Redesigning a nanobody against a DUF2577 protein

The target is a DUF2577 domain-containing protein from Paenibacillaceae.

Target sequence: MEEWSINMAKMFKERENKAPLEPTTGKVIGLLPNLRLSLGDEIILDDEDIIVSNRIYSLNLVVGDELILFPSANGQAYYVMDKVGG

Starting nanobody, numbered sequentially along the chain: EVQLVESGGGLVEAGGSLRLSCVASGLTGDLLVMAWFRQVPGQEREFVSHIQVAVGSTYYADSVKGRFTISRDNAKNAMYLQMNELKPDDTAVYYCAAEDASARGRIRIRNLSFWGQGTQVTVSS

In silico complex, binder last:
């Protein structure tokens, strides 16, 4: 009962959130001007996939830095806003 | 053209270990990512692990986390998969895959451009 119901609830919850405007992070694996970002274990974005805020150009990025991203509603682009604080 | 050659497969008893190697040749530039996949006949190819060359970050499928370790030797353009605590369920053909740093557009780790021929790993119970 619990295992099956929990799995069904997780499935419905995931479907409800299929197009979220939630921030995510991308790890820098290629530097400006041809910025490349890794999104976990699934996707690597290049400069054609992203829209970079002016803030990013004022940072001294290094490989391994994490940047705050917002996906577009259709997932075709990511807005690159700022470096994760720390 | 980039070519990938796997080695190190074989027959091993459950609980044993194997180390797979993947050597890349024909490079005109750097690699972006190298990965391991495995496939049982009649099933879809399953992601095992990948390493992001520039940053050295590693990722693992949940089914192998804690038992398998991916590593890279930059001087040899080689990638390794240390497989410990092997189980019969790990029996599969293991494939090396990679993507060129010059590739354009979005890269999906499960759909890389270069693939090896595979090496058989068989774990007996």
């Amino acid at each position: 009962m619990e295992e099956w119901s929990i799995n069904m609830a997780k499935m419905f919850k995931e479907r409800e959130n299929k197009a979220p405007l939630e921030p995510t992070t991308g790890k820098v694996i290629g530097l400006l001007p041809n910025l490349r970002l890794s999104l976990g274990d699934e996707i690597i974005l290049d400069d054609e996939d992203i829209i970079v805020s002016n803030r990013i150009y004022s940072l001294n990025l290094v490989v391994g830095d994490e940047l705050i991203l917002f996906p577009s509603a259709n997932g075709q682009a990511y807005y690159v806003m700022d470096k994760v604080g720390g | 053209e980039v070519q990938l050659v796997e080695s190190g497969g074989g027959l091993v008893e459950a609980g044993g270990s194997l180390r797979l190697s993947c050597v890349a040749s024909g490079l005109t530039g750097d690699l972006l990512v190298m990965a391991w996949f495995r496939q049982v006949p009649g099933q879809e190819r399953e992601f095992v692990s990948h390493i992001q060359v520039a940053v050295g970050s590693t990722y693992y499928a949940d089914s192998v986390k804690g038992r398998f370790t991916i590593s890279r030797d930059n001087a040899k353009n080689a990638m390794y998969l240390q497989m410990n605590e092997l189980k019969p369920d790990d029996t599969a053909v293991y494939y090396c895959a990679a993507e060129d740093a010059s590739a354009r557009g979005r890269i999906r780790i499960r759909n890389l451009s270069f693939w090896g021929q595979g090496t058989q790993v068989t774990v007996s119970s």

Every structure and binding outcome here is predicted from modeled complexes, not measured.

1. The binder's CDR3 residues Gly105 and Ile109 form backbone hydrogen bonds with the target's Asp46 and Glu42, respectively, and Ile109 rests against target Asp41, Glu42 and Ile44. Are Gly105Ser and Ile109Gly likely to strengthen binding? No, they probably weaken it greatly, and no reliable pose emerges. Glycine at 109 may remove packing and loosen the backbone pairing.

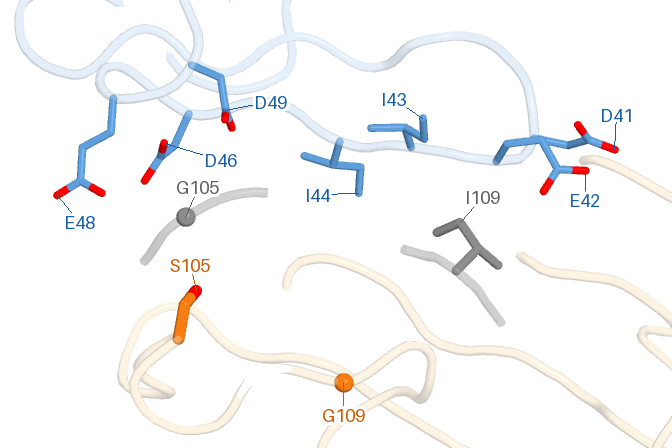
Ile109Gly and Gly105Ser overlaid on the earlier pose near target Glu42, Ile44 and Asp46, with old side chains gray, new ones orange and target residues blue. Dashes in these pictures mark polar contacts in a single prediction; the text goes by what most predictions agree on, which may be fewer bonds.

2. In CDR2, Ser57 hydrogen-bonds to the target's Lys27, and Tyr59 lies against its Gly40 and Asp41. With Ser57Thr, Tyr59Phe and Gly105Asn, how would the binder fare against the starting design? Likely worse. Its placement is too uncertain to single out a cause.

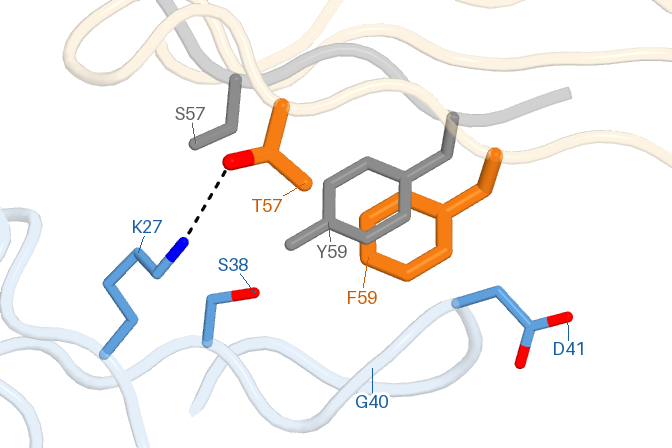
Tyr59Phe and Ser57Thr near target Lys27, Gly40 and Asp41.

3. The binder's Arg104 forms a salt bridge with target Glu48. Does Arg104Lys, combined with Tyr59Arg and Gly105Ala, strengthen or weaken the complex? It is predicted to weaken it sharply, leaving no dependable pose. Trading the flat ring at 59 for a flexible, charged chain may contribute.

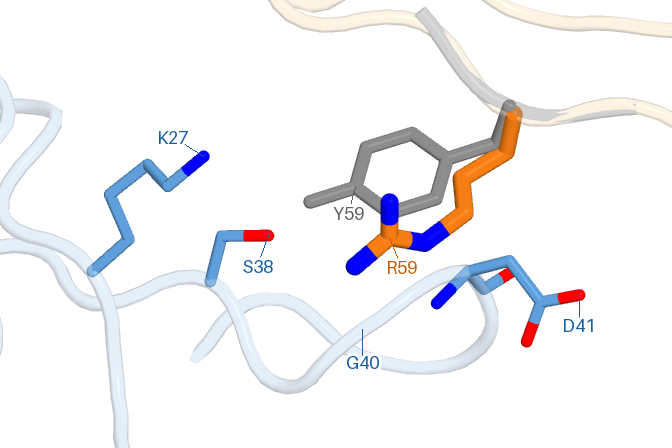
Tyr59Arg overlaid on the earlier pose near target Gly40 and Asp41.

4. Which way does binding move when Ser57Thr and Gly105Arg alter the residues bonded to target Lys27 and Asp46? In the prediction it stays about flat, so the starting design remains. Thr57 keeps a hydroxyl and its hydrogen bond. Arg105 only brushes the target, and the binder's Arg104 loses its bridge to Glu48, apparently at little net cost.

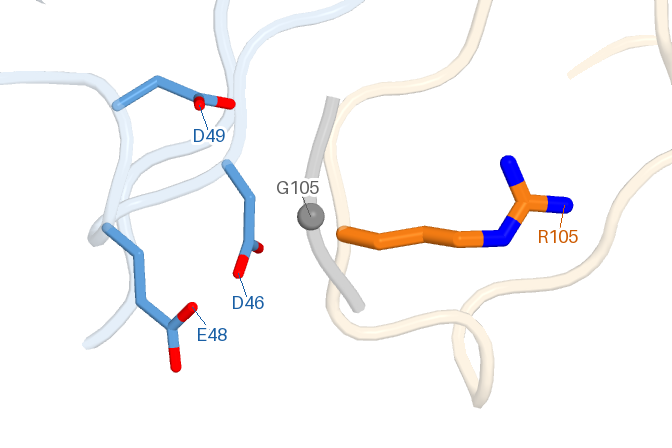
Gly105Arg near target Asp46, Glu48 and Asp49.

5. The binder's Arg106 lies against target Ile43 and Leu45, bridges to Asp49 and hydrogen-bonds to the backbone of Gly75 and Gln76, while binder Ser102 grazes target Arg36. Are Ser102Gln, Arg106Asp and Ile109Lys likely to strengthen binding? No, they probably weaken it severely, and the pose is uncertain. Asp106 could repel Asp49, and Lys109 may suit the greasy Ile44 poorly.

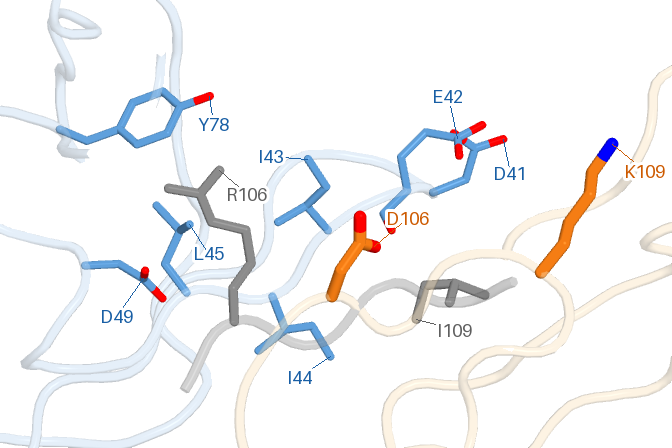
Arg106Asp and Ile109Lys overlaid on the earlier pose near target Ile44 and Asp49.

6. The binder's Ala101 makes a backbone hydrogen bond to target Arg36. How would a design with Ala101Gly, plus Arg104Lys and Arg106Lys at two salt bridges, compare with the start? Likely on par, and it is not kept. Both bridges disappear, but Gly101 keeps its bond, and Lys106 retains its packing and its backbone bond to target Asp49. Those contacts may matter more than the bridges.

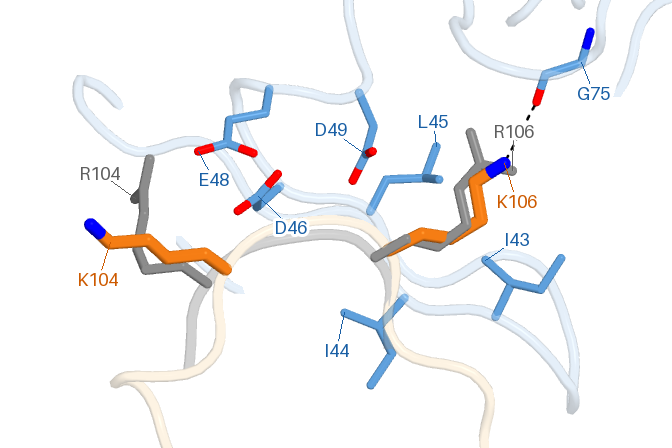
Arg106Lys and Arg104Lys near target Ile43, Leu45, Glu48 and Asp49.

7. The binder's Ala54 skims target Ile29 and Val63, and its Ala103 backbone bonds to target Arg36. Do Ala54Asp, Ala103Gly and Gly105Arg strengthen or weaken the complex? They weaken it greatly in the model, which finds no convincing pose. Since Arg105 was tolerated in design 4, suspicion falls on a charge beside hydrophobic residues or a floppier loop.

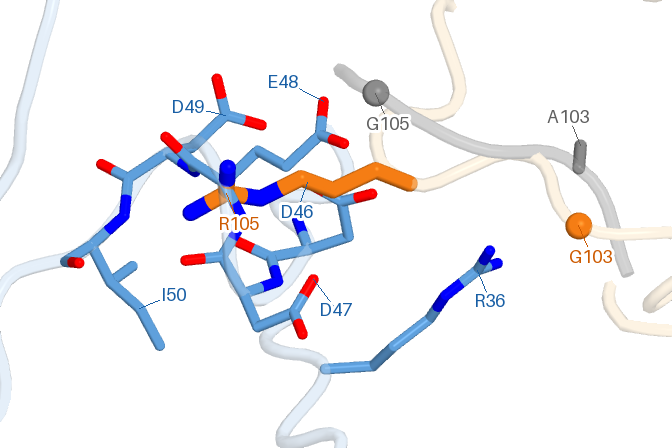
Gly105Arg and Ala103Gly overlaid on the earlier pose near target Arg36 and Asp46.

8. Which way does binding move with Ser57Asp, Gly105Val and Ile109Arg, at the contacts with target Lys27, Asp46 and Ile44? Steeply downward, by prediction, with no trustworthy pose. The new charges look complementary to the target's Lys27 and Glu42, but may not repay the loss of isoleucine's packing.

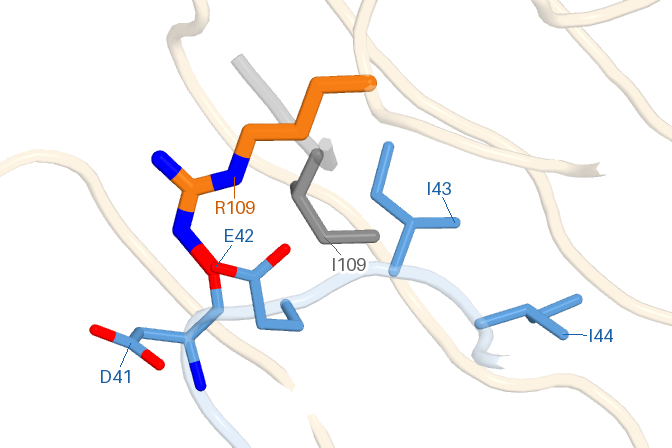
Ile109Arg near target Asp41, Glu42 and Ile44.

9. Gln52 in CDR2 hydrogen-bonds to target Ser38, and Arg108 in CDR3 hardly reaches target Glu42 and Ile43. Are Gln52Phe and Arg108Tyr likely to strengthen binding? Yes, likely, and this becomes the best design so far. Phe52 settles against the target's Ile29, Ser38 and Ile44, and Tyr108 against Ile43. Covering hydrophobic surface plausibly outweighs the lost hydrogen bond, though neither ring is tested alone.

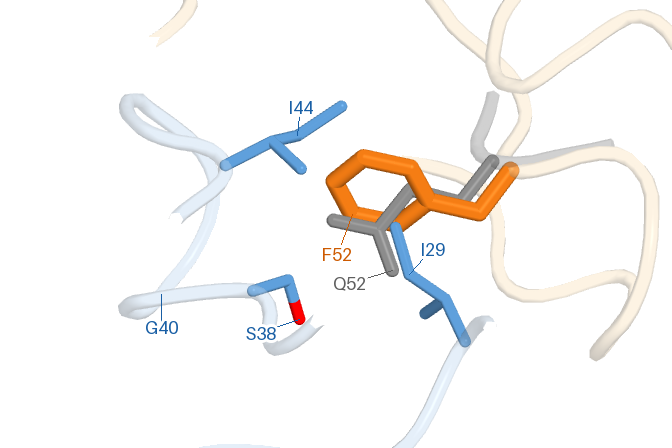
Gln52Phe near target Ile29, Ser38 and Ile44.

10. Leu32 in CDR1 leans on target Arg36, and Ser57 still bonds to target Lys27. With Leu32Glu and Ser57Trp, how would the binder fare against design 9? Likely worse. Glu32 gains a salt bridge with Arg36, and Trp57 covers target Lys27, Ile29, Val63 and Gly64, but the binder's Ala54 and Val55 lose contacts. The large ring may crowd them, or Glu32 may be costly to strip of water.

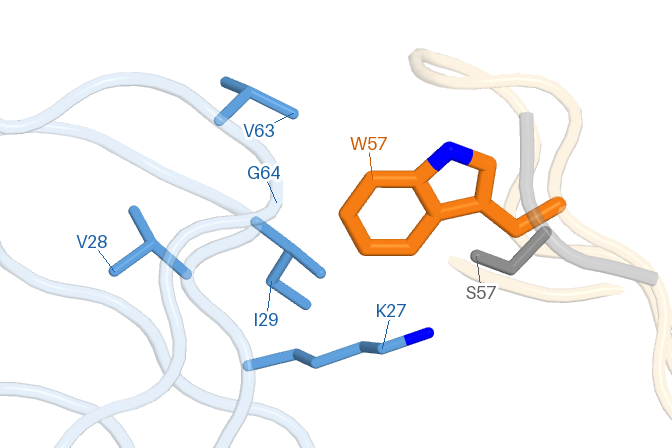
Ser57Trp near target Lys27, Ile29 and Val63.

11. Tyr59 still sits on target Gly40 and Asp41, while the binder's Arg110 now just grazes target Glu42. Do Tyr59Phe and Arg110His strengthen or weaken the complex? They are predicted to weaken it. Phe59 retains only Asp41, and His110 has no lasting contact. Losing a hydroxyl and a positive charge may hurt beside this acidic loop.

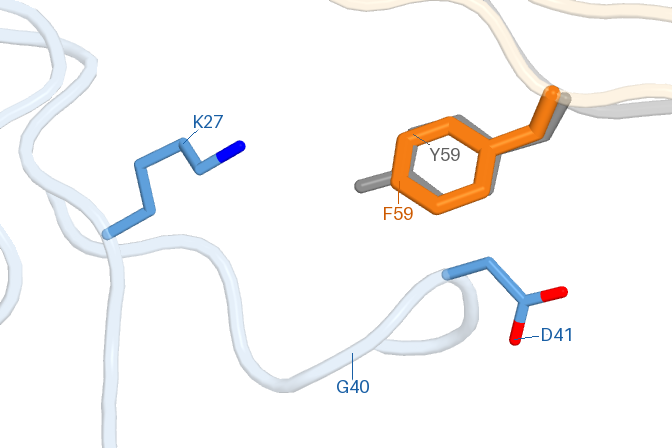
Tyr59Phe near target Gly40 and Asp41.

12. Which way does binding move with Ser57Ile, Ala101Asn and Gly105Arg, where the old residues hydrogen-bond to target Lys27, Arg36 and Asp46? Upward, by prediction, making this the best design so far. Ile57 packs against Lys27 and target Val63, Asn101 adds a side-chain bond to Arg36, and the binder's Tyr59 gains one to target Ser38. Arg105 makes only glancing contact, so the other two changes are likelier contributors.

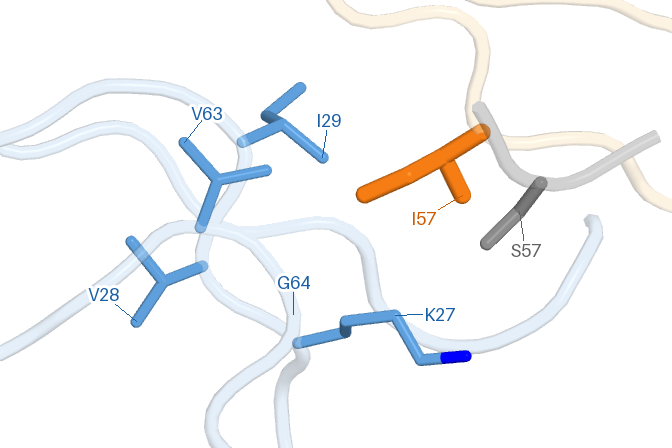
Ser57Ile near target Lys27 and Val63.

13. Leu32 now touches target Arg36 and Ile44, Asn101 holds Arg36, and Arg105 skims the surface. Are Leu32Ala, Asn101Tyr and Arg105Ser likely to strengthen binding? No, they probably weaken it greatly, and no reliable pose remains. Less packing at 32 and extra bulk at 101 could both disturb the fit around Arg36.

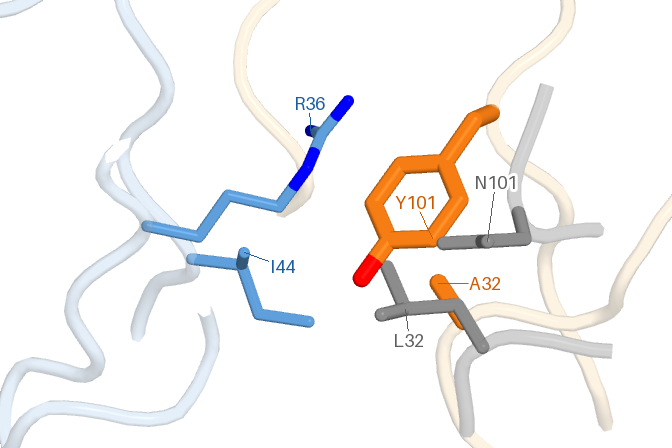
Leu32Ala and Asn101Tyr near target Arg36 and Ile44.

14. The binder's Gly29, Val53 and Ser102, one in each CDR, have no persistent target contact. With Gly29Val, Val53Thr and Ser102Arg, how would it fare against design 12? Likely better, and it becomes the best design so far. The new residues make no steady contact either, so the contacts do not explain the gain.

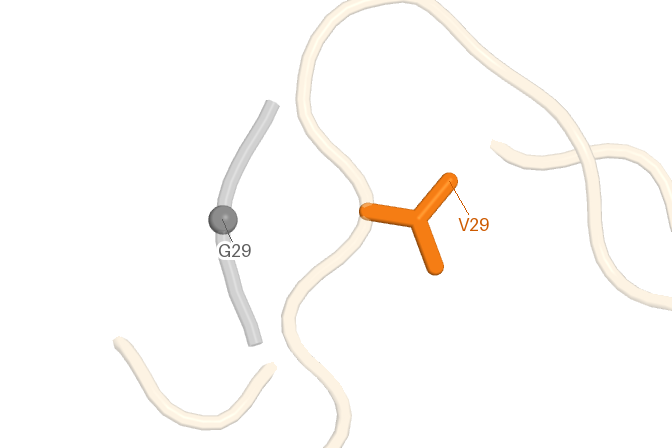
Gly29Val, with the old binder overlaid on the new pose and no target residue close enough to draw.

15. Ile57 touches target Lys27 and Val63, Asn101 bonds to Arg36, and Arg106 reaches Ile43, Leu45 and Asp49. Do Ile57Val, Asn101Gln and Arg106Asn strengthen or weaken the complex? The model says they weaken it. Val57 swaps Val63 for target Ile29, Gln101 only grazes Arg36, and Asn106 keeps just the backbone bond to Asp49. Unlike lysine, asparagine may be too short to pack here.

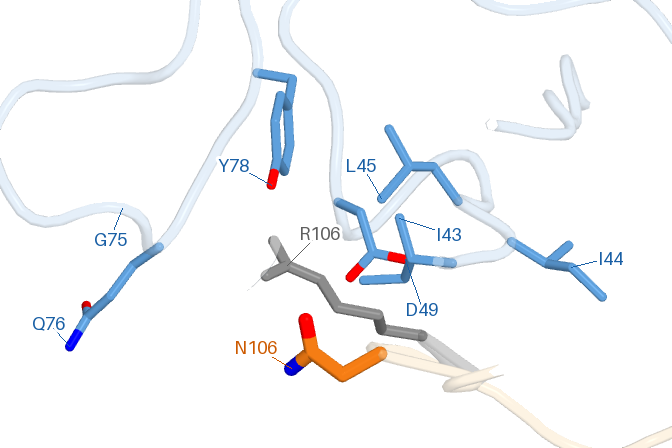
Arg106Asn near target Ile43, Leu45 and Asp49.

16. Tyr59 bonds to target Ser38, Arg104 now bridges to target Asp46, and Ile109 lies on target Asp41, Glu42 and Ile44. Which way does binding move with Tyr59Phe, Arg104Ala and Ile109Leu? Far downward, by prediction. Leu109 keeps its contacts, but the Ser38 bond and Asp46 bridge vanish, as do backbone bonds from the binder's Ala103 and Arg106. CDR3 may be less well seated.

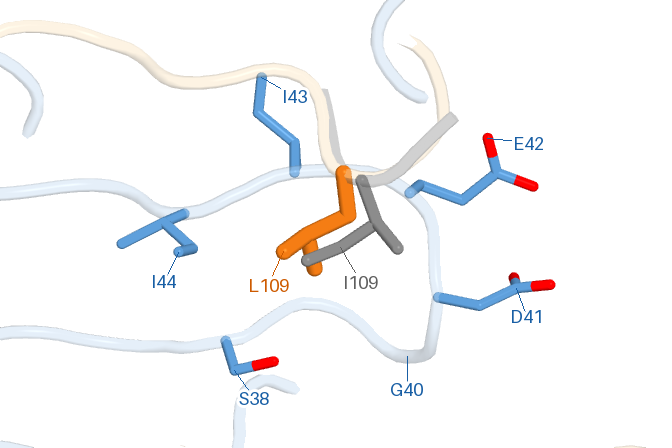
Ile109Leu near target Glu42 and Ile44, with the old binder overlaid on the new pose.

17. Val55 touches target Val63, Arg105 skims target Asp46, and Ile107 pairs backbones with target Ile44 while packing against it. Are Val55Ala, Arg105His and Ile107Glu likely to strengthen binding? No, they probably weaken it greatly. Ala55 touches target Ile29 instead, His105 gains a backbone bond to Asp46, and Glu107 keeps the Ile44 contacts. However, the binder's Arg104 loses its bridge and Arg106 its backbone bond. A negative charge probably suits this hydrophobic spot amid acidic residues poorly.

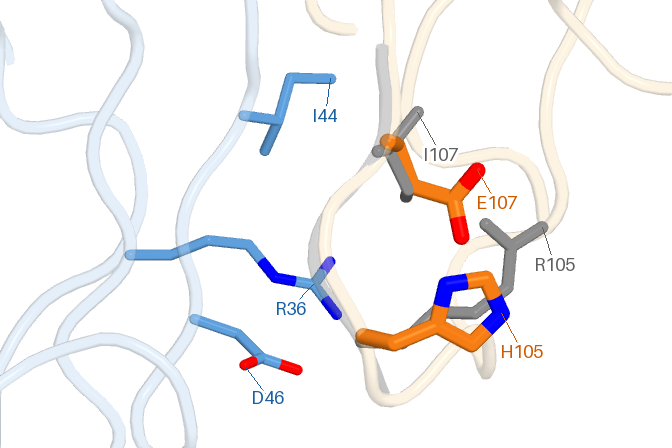
Ile107Glu and Arg105His near target Ile44 and Asp46.

Design 14 is the best overall, predicted to bind far better than the start, with moderate confidence in its interface. It carries Gly29Val, Gln52Phe, Val53Thr, Ser57Ile, Ala101Asn, Ser102Arg, Gly105Arg and Arg108Tyr.

Final sequence: EVQLVESGGGLVEAGGSLRLSCVASGLTVDLLVMAWFRQVPGQEREFVSHIFTAVGITYYADSVKGRFTISRDNAKNAMYLQMNELKPDDTAVYYCAAEDNRARRRIYIRNLSFWGQGTQVTVSS

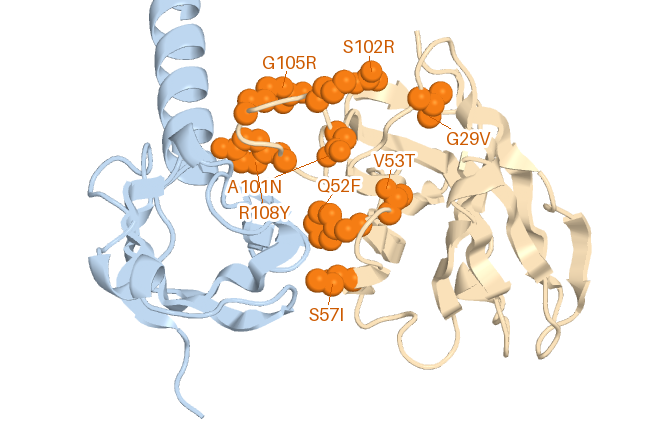
The final complex, with the target pale blue, the binder pale orange and changed side chains as orange spheres.

What does this target want? The predictions favor a CDR3 that pairs its backbone with the target's Glu42 to Ile44 strand, using isoleucines at binder positions 107 and 109. They favor hydrophobic cover around it: Phe52 and Leu32 on target Ile44, Tyr108 on Ile43, and the moderately sized Ile57 on Lys27 and Val63. Binder position 106 appears to need a long, positive side chain, while Asn101 and Tyr59 supply hydrogen bonds to target Arg36 and Ser38. Positive residues at 104 and 110 suit the acidic surroundings.

The predictions argue against charge at 107 or 109, short side chains at 106, replacing Leu32 or Tyr59, and tryptophan at 57. Because every design combines changes, these preferences for single positions remain inferences.